# Changing a minibinder against a Salmonella phage tail fiber assembly protein

The starting design was a helical minibinder of 79 residues, with no reliably predicted position on its target, a bacteriophage tail fiber assembly protein from Salmonella. All structures and binding effects described here were computed, not measured at the bench.

Target sequence: MTAEKNKKNKQFLNIKNFIPYAPEPDDTLFADAAYLKSEDGQDWYGCQQLFSADTLKITYDDNDVITCITHDVSGLWPAGQSVAELPDTDENRRADISCCWQFKDSKVVQRVYSPEELRRQAESKIERPGVDTG

Starting binder: NPFEYAYGKSDEEEIQYVINLLKERVKKVKSKGGKKKLKKQIELYIRQLEQKVKSGKISESNAKPYMQQLQALLEILKQ

Modelled complex:
Amino acid sequence: MTAEKNKKNKQFLNIKNFIPYAPEPDDTLFADAAYLKSEDGQDWYGCQQLFSADTLKITYDDNDVITCITHDVSGLWPAGQSVAELPDTDENRRADISCCWQFKDSKVVQRVYSPEELRRQAESKIERPGVDTG
Amino acid sequence: NPFEYAYGKSDEEEIQYVINLLKERVKKVKSKGGKKKLKKQIELYIRQLEQKVKSGKISESNAKPYMQQLQALLEILKQ
């Protein structure tokens, strides 16, 4: 019988694309929170309880670049980002806030830069003004 | 209502929407615990903005006014 092993073998969360939103005034619940909602409609505060305490939580952007890592999901505010849950292993703890790590296929991997990204980084160091025309 | 305009158009529109939310929370917060939580959220968002500059999503010059607004919010919370 392996029922206890099945309890420990939970799915790791990957909740995508939190965007800022303003809840309806009549539904406002808490005074000290900024509001985010995921692409599938989950409120950031409402979904935090789904994460396990002993896992790593990462945030990642729309280029899959990892932007934060922590054990405490309440320490995250994933505006414009996604949040994933990972086993707390030495391999996964390699991630950090350097923008040198990506989250692909549920794994932490070293970031691969395209030639265009490398060119843009070099141009940003030389050409500081005039990047934004909007 | 500015909250309805944050629907995911550009990085700068999202940044301004988040800053406006943070400004409203800073004006309403009264407890010491709430101020500490809000300070942490602002500090985390400053780091995200720095990462956007490093990755090239926004220029340093375009990010500067937003950084100044966020730092001013931190100063208010120190009082």

Each candidate was made from, and compared with, the best design so far, called the parent. Changes always refer to the binder.

## Candidate 1

Changing tyrosine 17 to phenylalanine, arginine 25 to lysine and tyrosine 45 to arginine gave a poorer predicted binder. The first two positions lay in the first helix and the third in the second. Neither design docked convincingly, so contacts could not explain the result, and the starting design remained the parent.

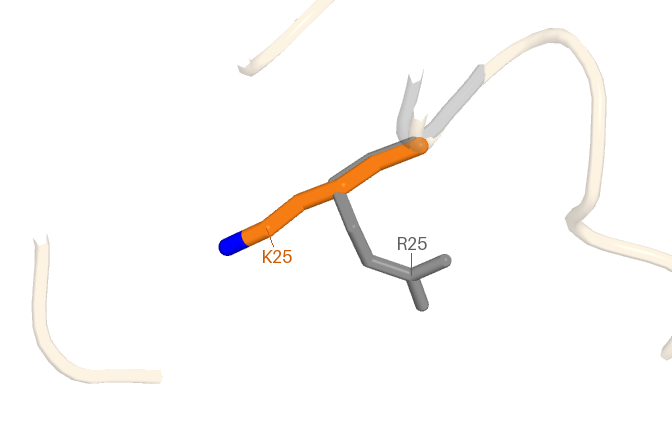
Arginine 25 to lysine, with the old binder overlaid on the new pose, the old side chain gray and the new one orange; target residues, blue in these close-ups, are too distant to appear. These views use one predicted model apiece and draw its polar contacts as dashes; only those that persist from model to model count as bonds in the text.

## Candidate 2

Lysine 30 to arginine, in a loop, probably diminished predicted binding. The positive charge was preserved, but the binder's placement stayed uncertain and offered no explanation. The change was dropped.

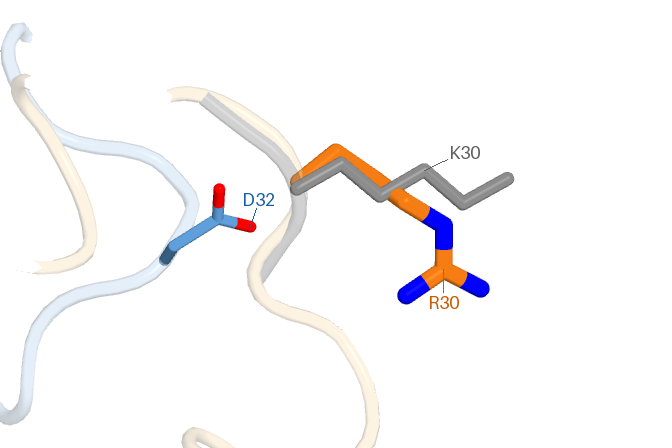
Lysine 30 to arginine near target Asp32, with the old binder overlaid on the new pose.

## Candidate 3

Glutamine 51 to asparagine came out behind in the prediction. This shortened an amide side chain on the second helix by one carbon, though without a dependable pose no lost contact could be identified. Gln51 stayed.

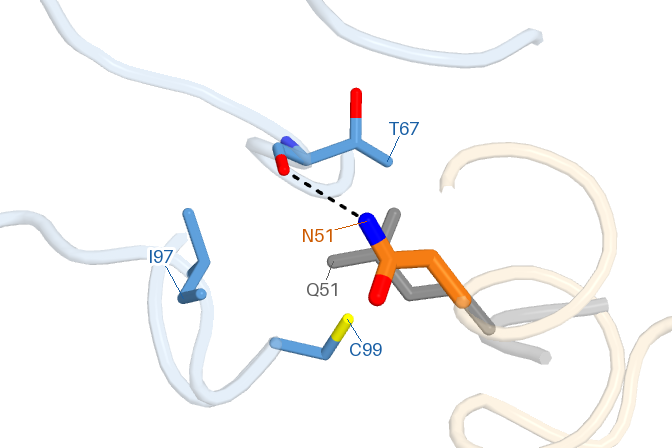
Glutamine 51 to asparagine, with target Thr67, Ile97 and Cys99.

## Candidate 4

Tyrosine 17 to histidine was predicted to be harmful. A smaller, more polar ring on the first helix left the docking unresolved, and the tyrosine was retained.

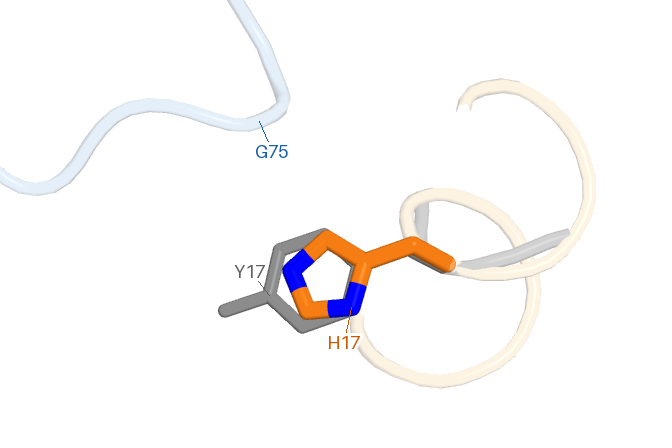
Tyrosine 17 to histidine near target Gly75, with the old binder overlaid on the new pose.

## Candidate 5

With arginine 25 changed to leucine, predicted binding was reduced. Trading a long, charged side chain for a hydrophobic one produced no settled interface to interpret, and the parent stood.

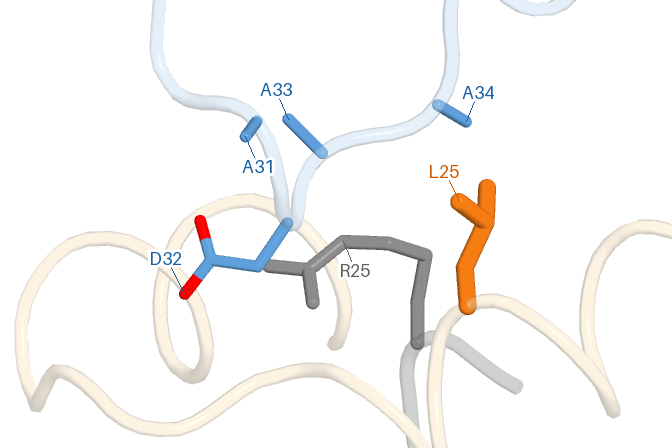
Arginine 25 to leucine, beside target residues Ala31 to Ala34.

## Candidate 6

Glycine 56 to leucine was predicted to boost binding greatly. The binder now had a defined pose, in which this loop residue lay against target Tyr113, Glu117 and Gln121. Glycine has no side chain to bury, whereas leucine can cover an aromatic ring and the carbon stems of polar residues. That packing, perhaps with a stiffer loop, plausibly anchored the binder. This candidate became the parent.

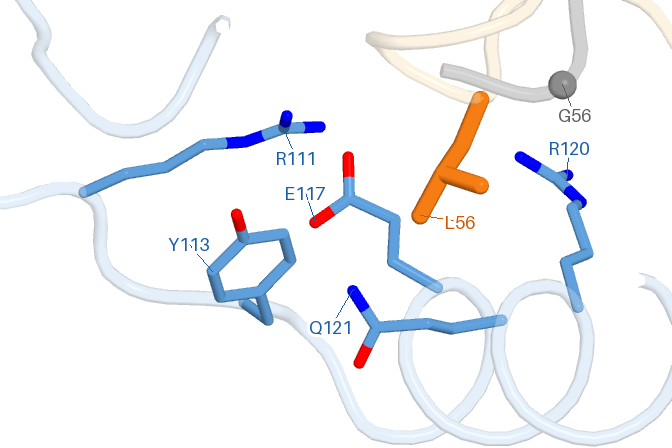
Leucine replacing glycine 56, among target Tyr113, Glu117, Arg120 and Gln121.

## Candidate 7

Leucine 56 to valine made a far poorer predicted binder. Valine kept target Gln121 and met Arg120 but lost Tyr113 and Glu117, while binder Phe3 parted from target Tyr21. Hydrophobicity alone was apparently insufficient: valine is shorter and branches next to the backbone, which may have spoiled the fit. Leu56 was kept.

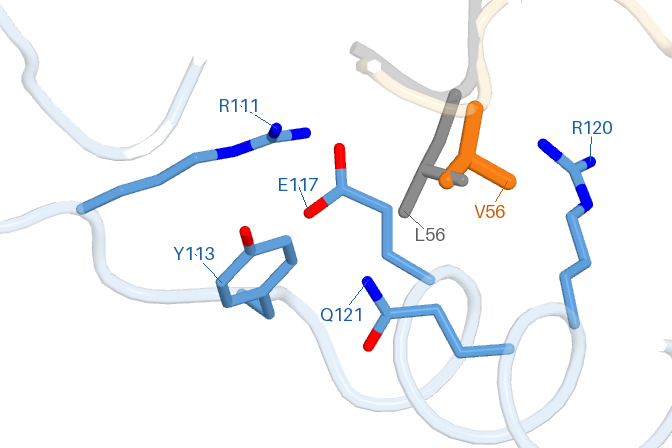
Leucine 56 to valine, with target Tyr113, Glu117, Arg120 and Gln121.

## Candidate 8

Leucine 21 to tyrosine, in the first helix, came out far ahead in the prediction. Leucine had rested on target Pro20 and Tyr21. The new ring preserved those contacts, reached target Ala34, and hydrogen-bonded to the backbone of target Tyr21 and Tyr35.

Tyrosine probably suited the site because it combines a broad packing surface with a hydroxyl able to satisfy exposed loop backbone. Elsewhere, binder Tyr7 gained target Arg120, while binder Phe3 and Ala6 lost their contacts around target Ile19 and Tyr21. The change was carried forward.

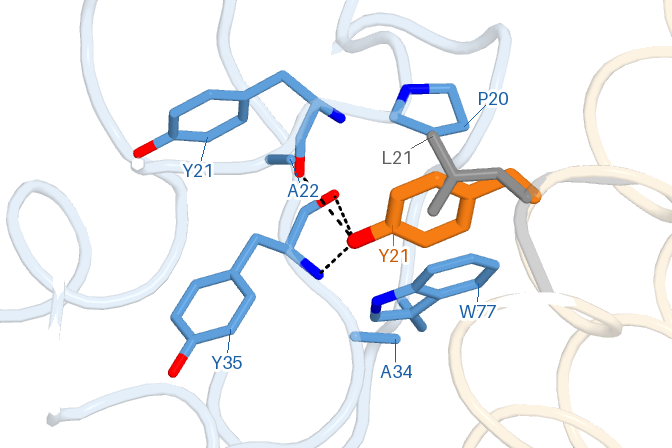
Leucine 21 to tyrosine, surrounded by target Pro20, Tyr21, Ala34, Tyr35 and Trp77.

## Candidate 9

Together, asparagine 1 to glutamine, lysine 28 to asparagine and serine 55 to tyrosine reduced predicted binding. Neither Gln1 nor Asn28 touched the target consistently. At the end of the second helix, Tyr55 kept the serine's contact with target Cys99 and its backbone hydrogen bond to Arg111, and added Thr67. Binder Gln51, however, lost its packing against Thr67, so the ring may have displaced it. No single change could be blamed, and all were discarded.

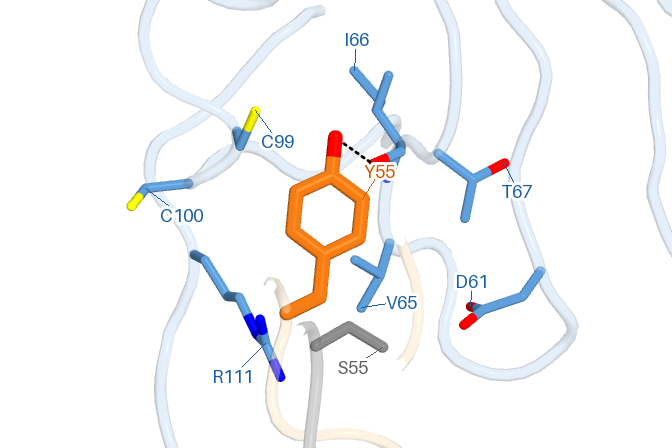
Serine 55 to tyrosine, with target Thr67, Cys99 and Arg111.

## Candidate 10

Glutamine 48 to tyrosine was predicted to diminish binding sharply. From the second helix, the glutamine had hydrogen-bonded to the backbone of target Trp77. Tyrosine merely grazed target Ala79 and Gly80, the binder shifted, and its Gln41 lost a hydrogen bond to the backbone of target Ala34. The rigid ring seemed too bulky for a place that accommodated a flexible amide. The parent was unchanged.

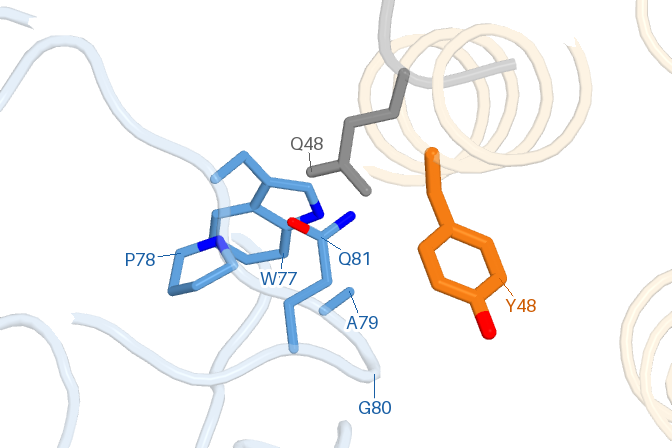
Glutamine 48 to tyrosine, beside target residues Trp77 to Gln81.

## Candidate 11

Glutamine 51 to valine fell behind the parent in the prediction. Valine still touched target Thr67 but could not reproduce the hydrogen bond to the backbone of Ile97. Since asparagine had also fared worse, albeit in an unsettled pose, both length and polarity probably mattered. Gln51 was again retained.

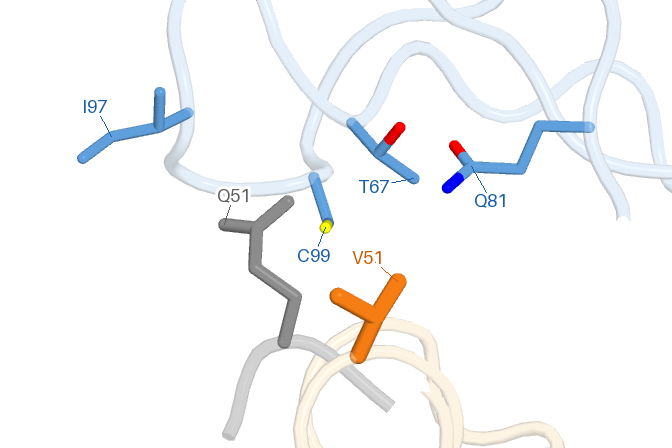
Glutamine 51 to valine, with target Thr67, Gln81, Ile97 and Cys99.

## Candidate 12

Predicted binding improved with proline 2 to leucine, glycine 34 to alanine and serine 55 to leucine. Position 2 stayed clear of the target. Binder Ala34 gained a contact with target Asp32, and alanine generally supports a helix better than glycine does. Leu55 gave up the backbone hydrogen bond to target Arg111 but touched Val65 as well as Cys99, a hydrophobic pair suited to it.

Nearby, binder Lys57 formed a salt bridge with target Asp61, and Leu56 lost target Tyr113. The credit could not be divided among the three changes, which passed together into the new parent.

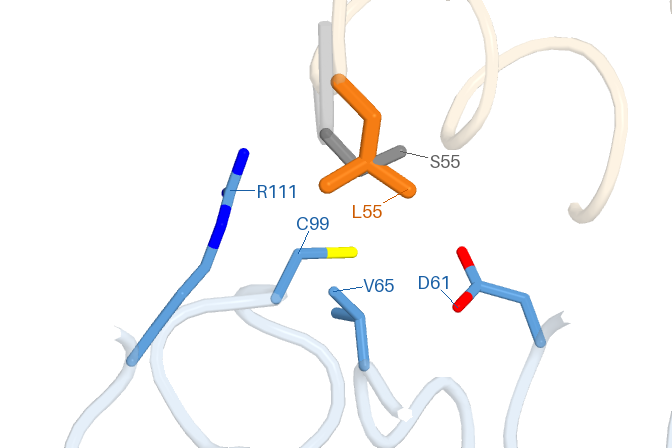
Serine 55 to leucine, with target Asp61, Val65, Cys99 and Arg111.

## Candidate 13

Phenylalanine 3 to tyrosine left predicted binding essentially unchanged. Phe3, early in the first helix, no longer had a steady partner, and tyrosine only brushed target Asn17 and Ile19. A hydroxyl at this fringe apparently mattered little, and the change was not adopted.

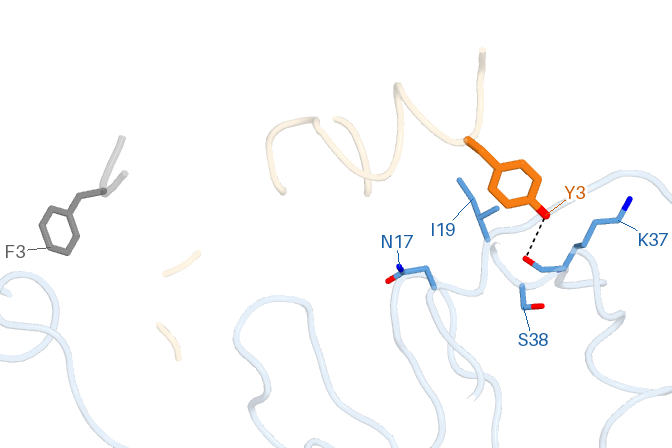
Phenylalanine 3 to tyrosine near target Asn17 and Ile19, with the old binder overlaid on the new pose.

## Candidate 14

Leucine 22 to glutamate, tyrosine 45 to glycine and leucine 55 to alanine were jointly predicted to be very harmful. In the parent, binder Leu22 and Tyr45 had pressed on target Trp77 from different helices, with the tyrosine also covering Ala79, while Leu55 met target Val65 and Cys99. The candidate had no reliable pose. Removing so much hydrophobic surface and introducing a charge beside the tryptophan was a likely cause, although the individual costs were unknown. The parent stood.

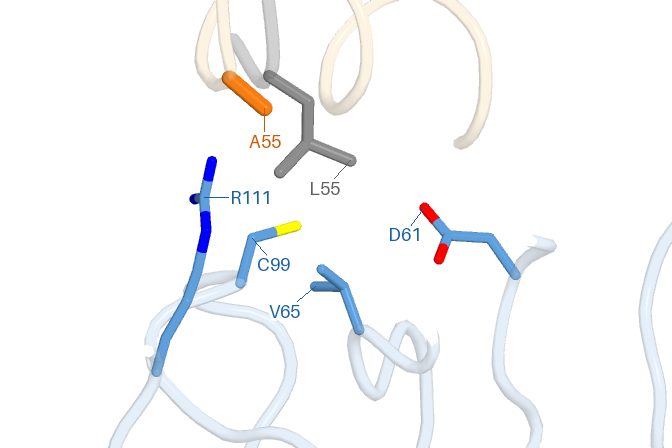
Leucine 55 to alanine, with the candidate overlaid on the parent's pose near target Val65 and Cys99.

## Candidate 15

Glutamine 41 to asparagine yielded a poorer predicted binder. This second-helix residue still touched target Ala34 and Trp77, but lost its hydrogen bonds to the backbone of target Ala34 and to target Tyr45. The shorter amide presumably could not span the site as well. Binder Gln51 also lost its bond to target Ile97, and the change was rejected.

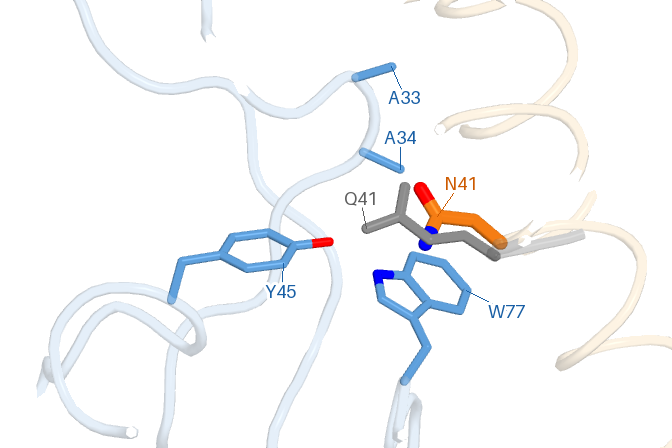
Glutamine 41 to asparagine, with target Ala33, Ala34, Tyr45 and Trp77.

## Candidate 16

The combination of valine 18 to methionine, glutamine 41 to asparagine and glutamine 51 to serine came out far behind in the prediction. In the first helix, Met18 kept target Pro20 and Ala79 but lost Trp77, as did binder Leu22. Asn41 did bond to target Tyr45 this time, yet again missed the backbone of target Ala34. Ser51 lost the hydrogen bonds to the backbone of target Thr67 and Ile97 and only skimmed Thr67 and Cys99.

The setback exceeded that of Asn41 alone, suggesting a further cost from one or both of the other changes. None was kept.

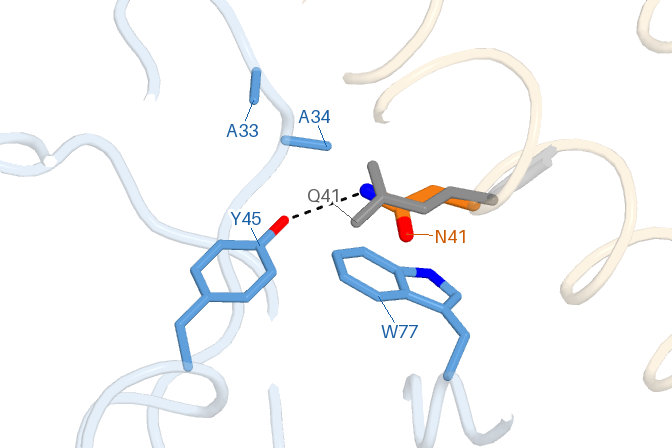
Glutamine 41 to asparagine in the triple change, with target Ala33, Ala34, Tyr45 and Trp77.

## The final design and what the target favors

Candidate 12 was the best overall, a far better predicted binder than the start, with a confidently modelled interface. It carried the new residues Leu2, Tyr21, Ala34, Leu55 and Leu56.

Final binder: NLFEYAYGKSDEEEIQYVINYLKERVKKVKSKGAKKKLKKQIELYIRQLEQKVKLLKISESNAKPYMQQLQALLEILKQ

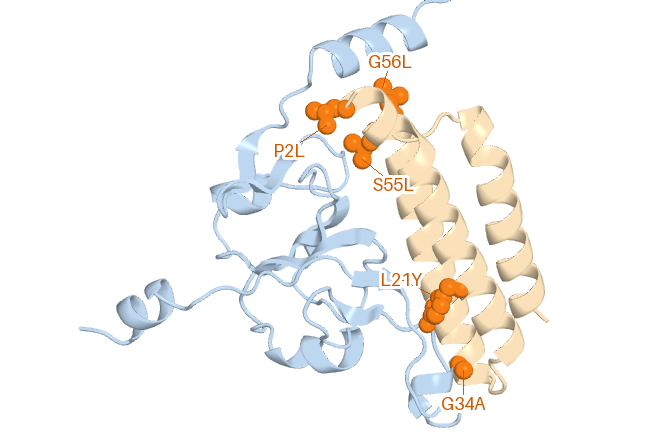
The final complex, with the target pale blue, the binder pale orange and the side chains that differ from the start as orange spheres.

The predictions favored hydrophobic cover for target Trp77 and nearby Pro20 and Ala79, supplied by binder Val18, Leu22, Leu44 and Tyr45. Beside this core they favored side chains able to reach target backbone: tyrosine at binder position 21 and full-length glutamines at 41 and 51. Binder Tyr17 and Arg25 also bonded to backbone in the final model.

At the end of the second helix, the clearest preference was for leucine at binder position 56, which finally rested on target Arg120. Leu55 against target Val65 and Cys99, and Lys57 paired with target Asp61 and Asp62, completed that patch, though neither was tested alone.

The predictions argued against glycine or valine at binder position 56, a bulky ring at 48, shorter side chains at 41 or 51, and stripping several hydrophobic contacts at once.